How does a small protein grip a surface where oily side chains lie among charges and hydroxyl groups? This largely helical site on 4-oxalocrotonate tautomerase mixes leucine, isoleucine and valine with lysine, glutamate and serine. A binder must cover the hydrophobic parts while compensating any polar group that it strips of water.

The target sequence is: MPLVAIDVSNKISKKMEVSLMKSVYVIIKEVFSLSDQDISIRLTVHETHRFSINIQEDVQNSLDTIISIDCFPGRSIETKKLLFNKIFTSLELLGIPRNTIKIVLREISKDDWGL

Our starting minibinder, 94 residues long, is: HLTPEQKLQNAMDEFRELFLEEVERVAKETGKSFSEAFDEITGSPDSLTNIAAKRLGEDEKKVRDEFYKDQGKKSGPVPLPKVIKFIKKKFREQ

Predicted complex (target, then binder):
Amino acid sequence: MPLVAIDVSNKISKKMEVSLMKSVYVIIKEVFSLSDQDISIRLTVHETHRFSINIQEDVQNSLDTIISIDCFPGRSIETKKLLFNKIFTSLELLGIPRNTIKIVLREISKDDWGL
Amino acid sequence: HLTPEQKLQNAMDEFRELFLEEVERVAKETGKSFSEAFDEITGSPDSLTNIAAKRLGEDEKKVRDEFYKDQGKKSGPVPLPKVIKFIKKKFREQ
Repeated sequence: MPLVAIDVSNKISKKMEVSLMKSVYVIIKEVFSLSDQDISIRLTVHETHRFSINIQEDVQNSLDTIISIDCFPGRSIETKKLLFNKIFTSLELLGIPRNTIKIVLREISKDDWGL
Repeated sequence: HLTPEQKLQNAMDEFRELFLEEVERVAKETGKSFSEAFDEITGSPDSLTNIAAKRLGEDEKKVRDEFYKDQGKKSGPVPLPKVIKFIKKKFREQ
């Protein structure tokens, strides 16, 4: 049931946007052992002057990426670390430096989902 | 009207697709999990340079040997960022 929000700068091409969404989808599906129907992803593109992971860096040239994952509680710390590491590595393979990526997982009680 | 940056980005996207295909192939053929195959391939400069050679249409041994010469080594582990830097360099030269 994960809901995934990906925020990127407009320095990333449309092809890269699709590849990024697909990679995050595949990794969450495999690490969480989910079916194709369990994951929803949206991606939002931002102007570089309005989007920064580190405000003290030159934001005009940043490839900054924020990945927010809302999911049910109950997965182990080890599984969460595995997920984060594989997402970081997958994006590094695209040339996106690890220090430009933030990933947050937010566990939402099953009672707080509108199902 | 692809810029050199856009051409490199397209090449890196294609490399990534080939990487995921290789992870799936290794997992299927060896019975390893996706996670195990993923870690094995990302930790292997040989595997990553072989994938790059496939994208380049070049001989695997040739590309692998060029990589280790570039690193000043004969073989062994190399941090992922250094492998990716070499692959980008090869894709720019094409």

Every structure and outcome here is a computed prediction, and none has been tested experimentally. Each trial makes one or more substitutions in the incumbent, the best design so far, and is judged against it.

## Trial 1: positions 13 and 34

Does D13->A/F34->W weaken the interaction with the target? No, it is predicted to tighten greatly. In the binder's first helix, D13 rests against target K15, whereas alanine only grazes target K15, S19 and L94. In the second helix, tryptophan keeps the contacts of F34 with target V26 and E30 and adds I27. Binder Q6 now meets target S13, and binder N10 hydrogen-bonds to that serine and touches target K15.

A small residue at 13 may let the helix settle closer, but this trial cannot separate the substitutions. Both go forward in the new incumbent.

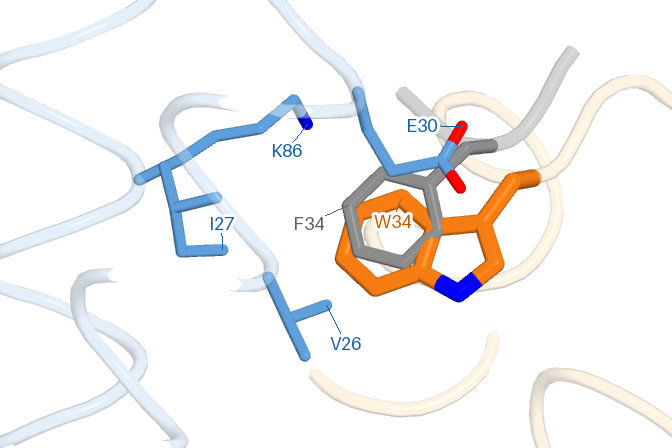
Binder F34->W beside target V26, I27, E30 and K86, with the old side chain gray, the new one orange and target residues blue. The close-ups each come from a single predicted structure, whose polar contacts are dashed; a bond that most other predictions lack is treated as absent in the text.

## Trial 2: position 42

With T42->N, would the binder hold the target more firmly? No, less firmly in the prediction, so threonine stays. Both side chains reach from the second helix to target T89, and the contacts leave the loss unexplained. Perhaps the more polar amide is costlier to shield from water.

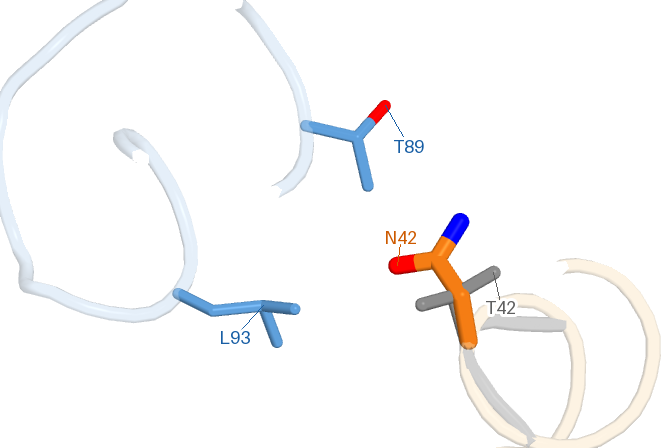
Binder T42->N with target T89 and L93.

## Trial 3: position 35

What's the likely effect of S35->D? Likely no real change in predicted binding. The serine, in the second helix, hydrogen-bonds to target K86, while aspartate simply lies against it. Placing a negative charge near a lysine does not guarantee a salt bridge. The incumbent keeps S35.

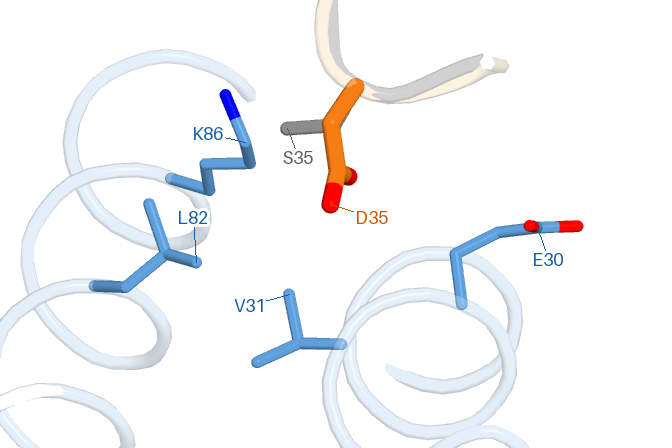
Binder S35->D near target E30, V31, L82 and K86.

## Trial 4: positions 35 and 80

Is S35->D/L80->N worth pursuing? No, it is predicted to bind far worse, and we set it aside. In the incumbent, S35 bonds to target K86, and L80, in the fifth helix, leans on target E92. The variant cannot be placed reliably, so we have no new contacts to read. Since S35->D alone changes little, suspicion falls on replacing the leucine with a small polar amide.

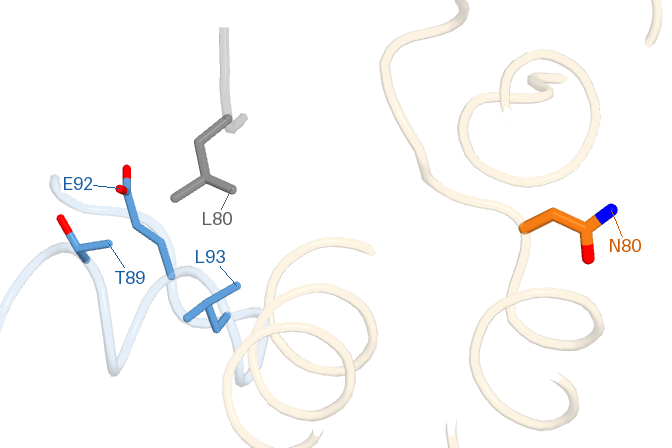
Binder L80->N, laid onto the incumbent's pose, with target T89, E92 and L93.

## Trial 5: position 10

Would you expect N10->Y to improve, impair or maintain binding? The prediction is that it impairs it. Tyrosine still touches target K15 but gives up asparagine's hydrogen bond to target S13. Binder Q6 also leaves that serine, and binder E14 loses its salt bridge to the lysine, although binder Q9 gains contacts with target K11 and S13. The ring seems too bulky for this polar network, and N10 stays.

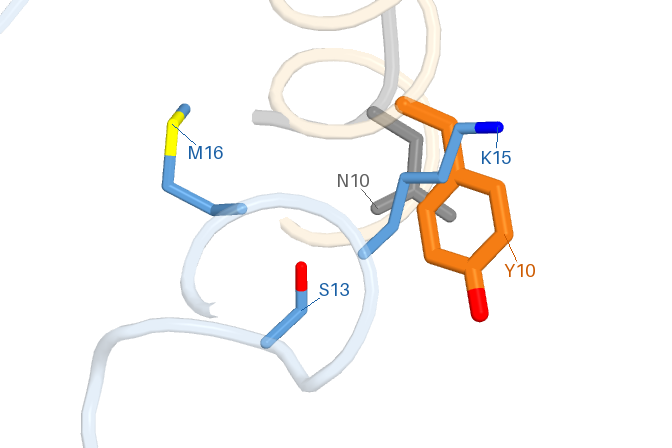
Binder N10->Y with target S13, K15 and M16.

## Trial 6: positions 80 and 84

Is L80->K/I84->F an upgrade over the incumbent? No, it is a predicted downgrade, and neither substitution is kept. Lysine loses the leucine's contact with target E92 and only brushes target T89. Further along the fifth helix, phenylalanine retains the isoleucine's contact with target L93 and reaches E92. Binder Q9 gains contacts, but binder F38 parts from target I27 and S90. The pair may shift how the binder sits, though we cannot divide the blame.

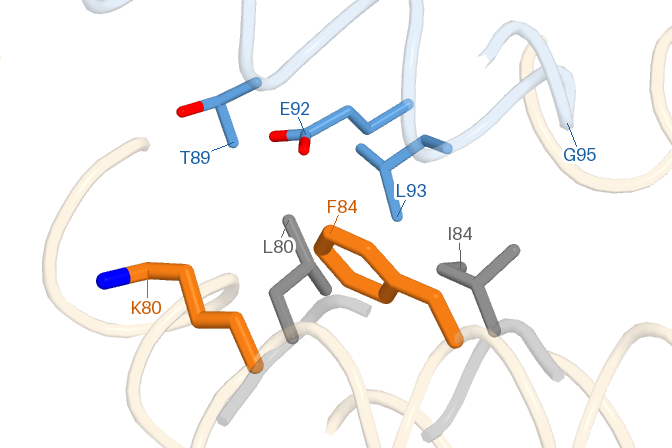
Binder L80->K/I84->F beside target T89, E92, L93 and G95.

## Trial 7: positions 9 and 38

Does Q9->L/F38->Y weaken the interaction? Yes, the modelled interaction weakens, and the incumbent stands. In the first helix, leucine keeps contact with target M16 and adds I12, but cannot make the glutamine's hydrogen bond to the backbone of target S13. In the second, F38 nestles among target I27, K86, T89 and S90. Tyrosine leaves I27 and hydrogen-bonds to T89 and the backbones of K86 and S90.

Why might new hydrogen bonds fail to help? They replace bonds to water, so their net value can be small. Still, either substitution could cause this loss.

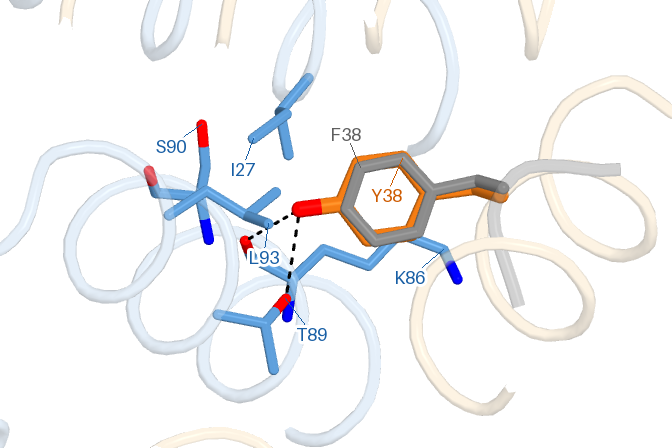
Binder F38->Y among target I27, K86, T89, S90 and L93.

## Trial 8: positions 6 and 19

Would Q6->N/F19->P give a firmer hold? No, the predicted hold is less firm, so both are dropped. Asparagine touches target S13 as glutamine does. F19, however, lies against target L93, and proline finds no lasting contact. Binder F38 also loses target I27 and S90. Proline lacks the backbone hydrogen that a helix uses for bonding and may distort the first helix, making it the likelier culprit, though it is not tested alone.

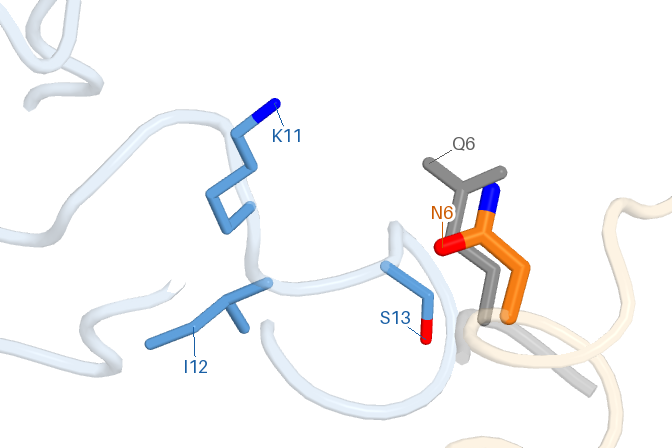
Binder Q6->N near target K11, I12 and S13.

## Trial 9: position 13

What should we expect from A13->Q? A large loss in predicted binding, so alanine remains. Glutamine presses against target K15 and S19, which alanine hardly reaches, while binder Q6 loses target S13 and binder F38 loses target I27. The longer side chain plausibly acts as a wedge, gaining local contact at the expense of the overall fit.

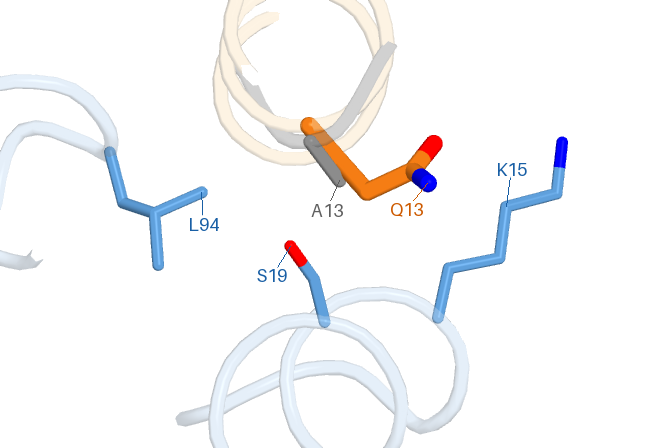
Binder A13->Q facing target K15, S19 and L94.

## Trial 10: positions 12 and 88

Is the M12->F/K88->T variant worth pursuing? Not for binding, which is predicted to stay about the same. In the first helix, phenylalanine keeps the methionine's contact with target L94 and extends to G95. In the fifth, threonine loses the lysine's hydrogen bond to the backbone of target G95 and has no consistent partner. A gain and a loss may cancel, or both may be unimportant. The incumbent is unchanged.

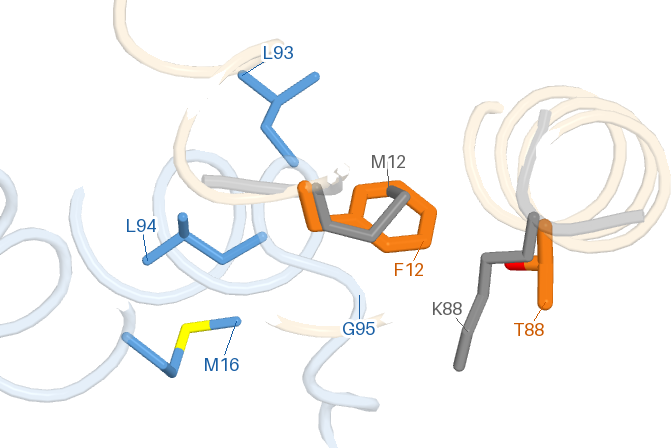
Binder M12->F/K88->T with target M16, L93, L94 and G95.

## Trial 11: positions 14 and 38

What is your estimate for E14->Q/F38->W: improved, impaired or maintained? Predicted binding is severely impaired, and neither goes forward. Neutral glutamine gives up the salt bridge from binder E14 to target K15 and scarcely meets the lysine. Tryptophan touches the same target residues as F38, yet binder Q6, Q9 and N10 all lose their links to target S13. The missing charge, the larger ring or both may unseat the first helix.

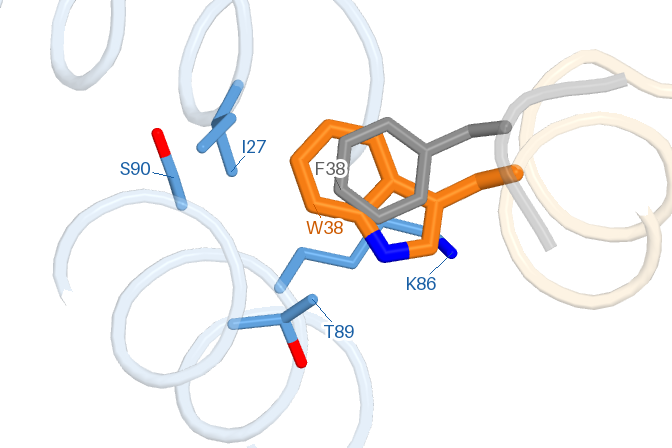
Binder F38->W among target I27, K86, T89 and S90.

## Trial 12: positions 34 and 42

Is W34->F/T42->A an upgrade? Yes, it is a predicted upgrade and becomes the incumbent. Phenylalanine keeps target V26 and E30 but releases I27, and alanine only skims target T89, where threonine makes fuller contact. These thinner contacts do not explain the gain, although less bulk might let the second helix sit more comfortably. We can say that a design can outrank the first trial's variant without its tryptophan.

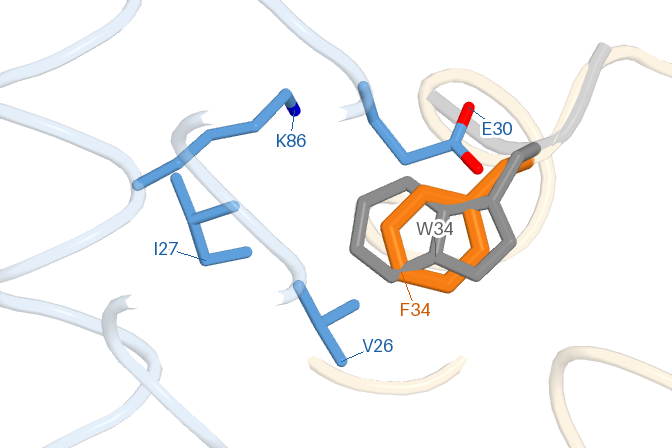
Binder W34->F beside target V26, I27, E30 and K86.

## Trial 13: position 80

Does L80->Y weaken the interaction? Yes, greatly in the prediction, so leucine stays. Tyrosine retains target E92 and adds T89, but binder F38 loses target I27, and binder K88 loses its hydrogen bond to target G95. With the asparagine and lysine variants in mind, we can infer that this position favors a moderately sized aliphatic side chain, even beside a glutamate.

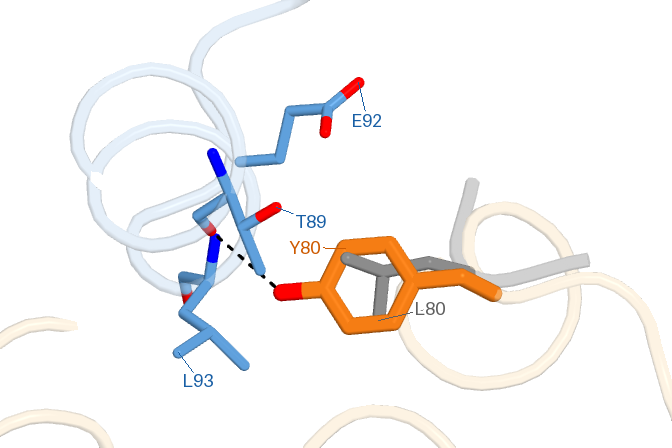
Binder L80->Y with target T89, E92 and L93.

## Trial 14: positions 13 and 42

Would the binder hold on more firmly with A13->D/A42->M? No, it is predicted to hold far less firmly, and both alanines stay. In the incumbent, A13 lightly touches target K15, S19 and L94, as A42 does target T89. The variant has no dependable placement, so its contacts cannot tell us why. Crowding is a reasonable guess, since it would also fit the results with Q13 and N42 in the binder.

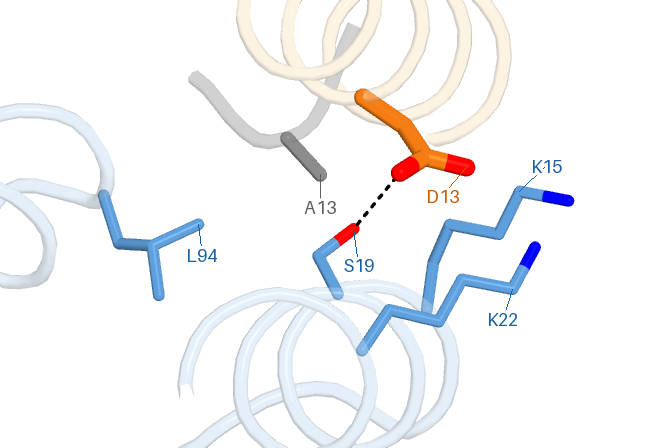
Binder A13->D near target K15, S19, K22 and L94.

## Trial 15: positions 10 and 39

What's the likely effect of N10->Y/D39->E? A large predicted loss in binding, leaving the incumbent in place. In the second helix, glutamate preserves the aspartate's salt bridge to target K86. Tyrosine again forfeits the hydrogen bond to target S13, while binder Q6 leaves that serine and binder E14 separates from target K15. The resemblance to trial 5 implicates tyrosine, though the longer acid may contribute.

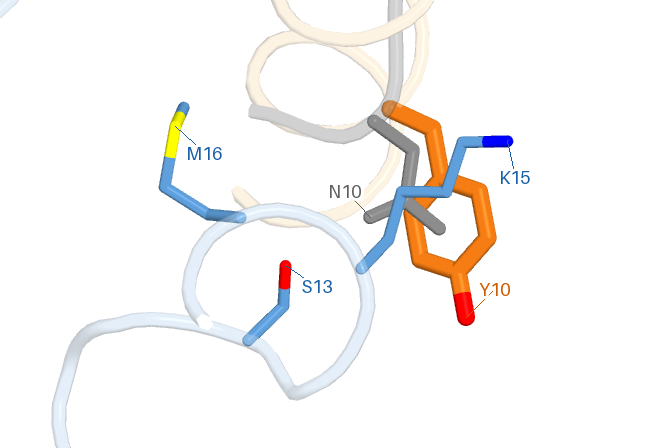
Binder N10->Y beside target S13, K15 and M16.

## Trial 16: position 16

Is R16->M worth pursuing? Yes, it is predicted to bind better and becomes the incumbent. From the first helix, arginine touches target S23, L93 and L94 and hydrogen-bonds to target S90. Methionine gives up that bond and the S23 contact, lying against S90 and both leucines. A flexible, uncharged side chain probably suits this hydrophobic patch because it avoids partly burying a charge.

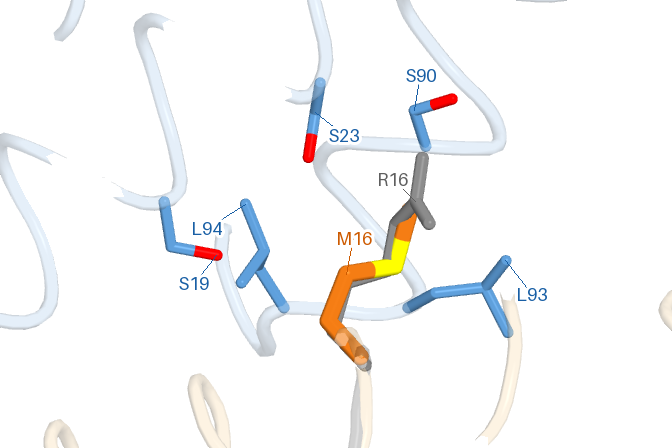
Binder R16->M with target S19, S23, S90, L93 and L94.

## What does this target want?

The best design overall comes from trial 16: HLTPEQKLQNAMAEFMELFLEEVERVAKETGKSFSEAFDEIAGSPDSLTNIAAKRLGEDEKKVRDEFYKDQGKKSGPVPLPKVIKFIKKKFREQ

It differs from the start by D13->A/R16->M/T42->A, is predicted to bind far better, and has a confidently modelled interface.

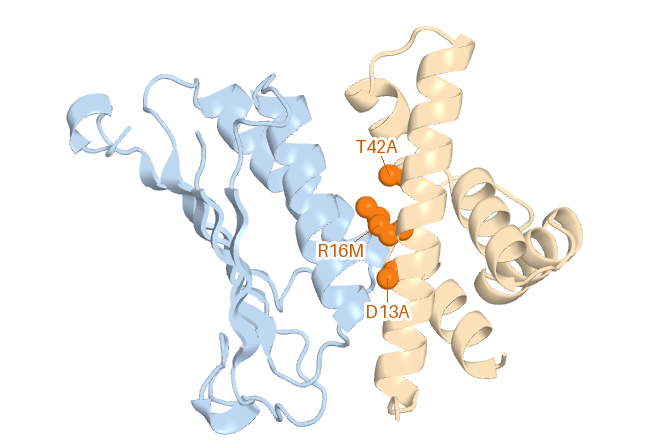
The whole final complex, with the target pale blue, the binder pale orange and the side chains of D13->A/R16->M/T42->A as orange spheres.

The predictions favor a hydrophobic center. Binder M12, M16, F19, L48 and I84 cover the target's L93 and L94, with methionine preferred to arginine at binder position 16. Binder F34 and F38 meet the patch around target I27, and binder L80 rests on target E92.

Around that center, they favor well-placed polar partners: binder Q6, Q9 and N10 at the target's S13 loop, binder E14 opposite target K15, and binder S35 and D39 at target K86, though position 35 also tolerates aspartate.

Finally, they favor small side chains at binder positions 13 and 42, with firmer evidence at 13. They argue against tyrosine at 10 and polar or bulky replacements at 80. Less certainly, because these come only in pairs, they also argue against proline at 19, a neutral residue at 14 and a larger ring at 38.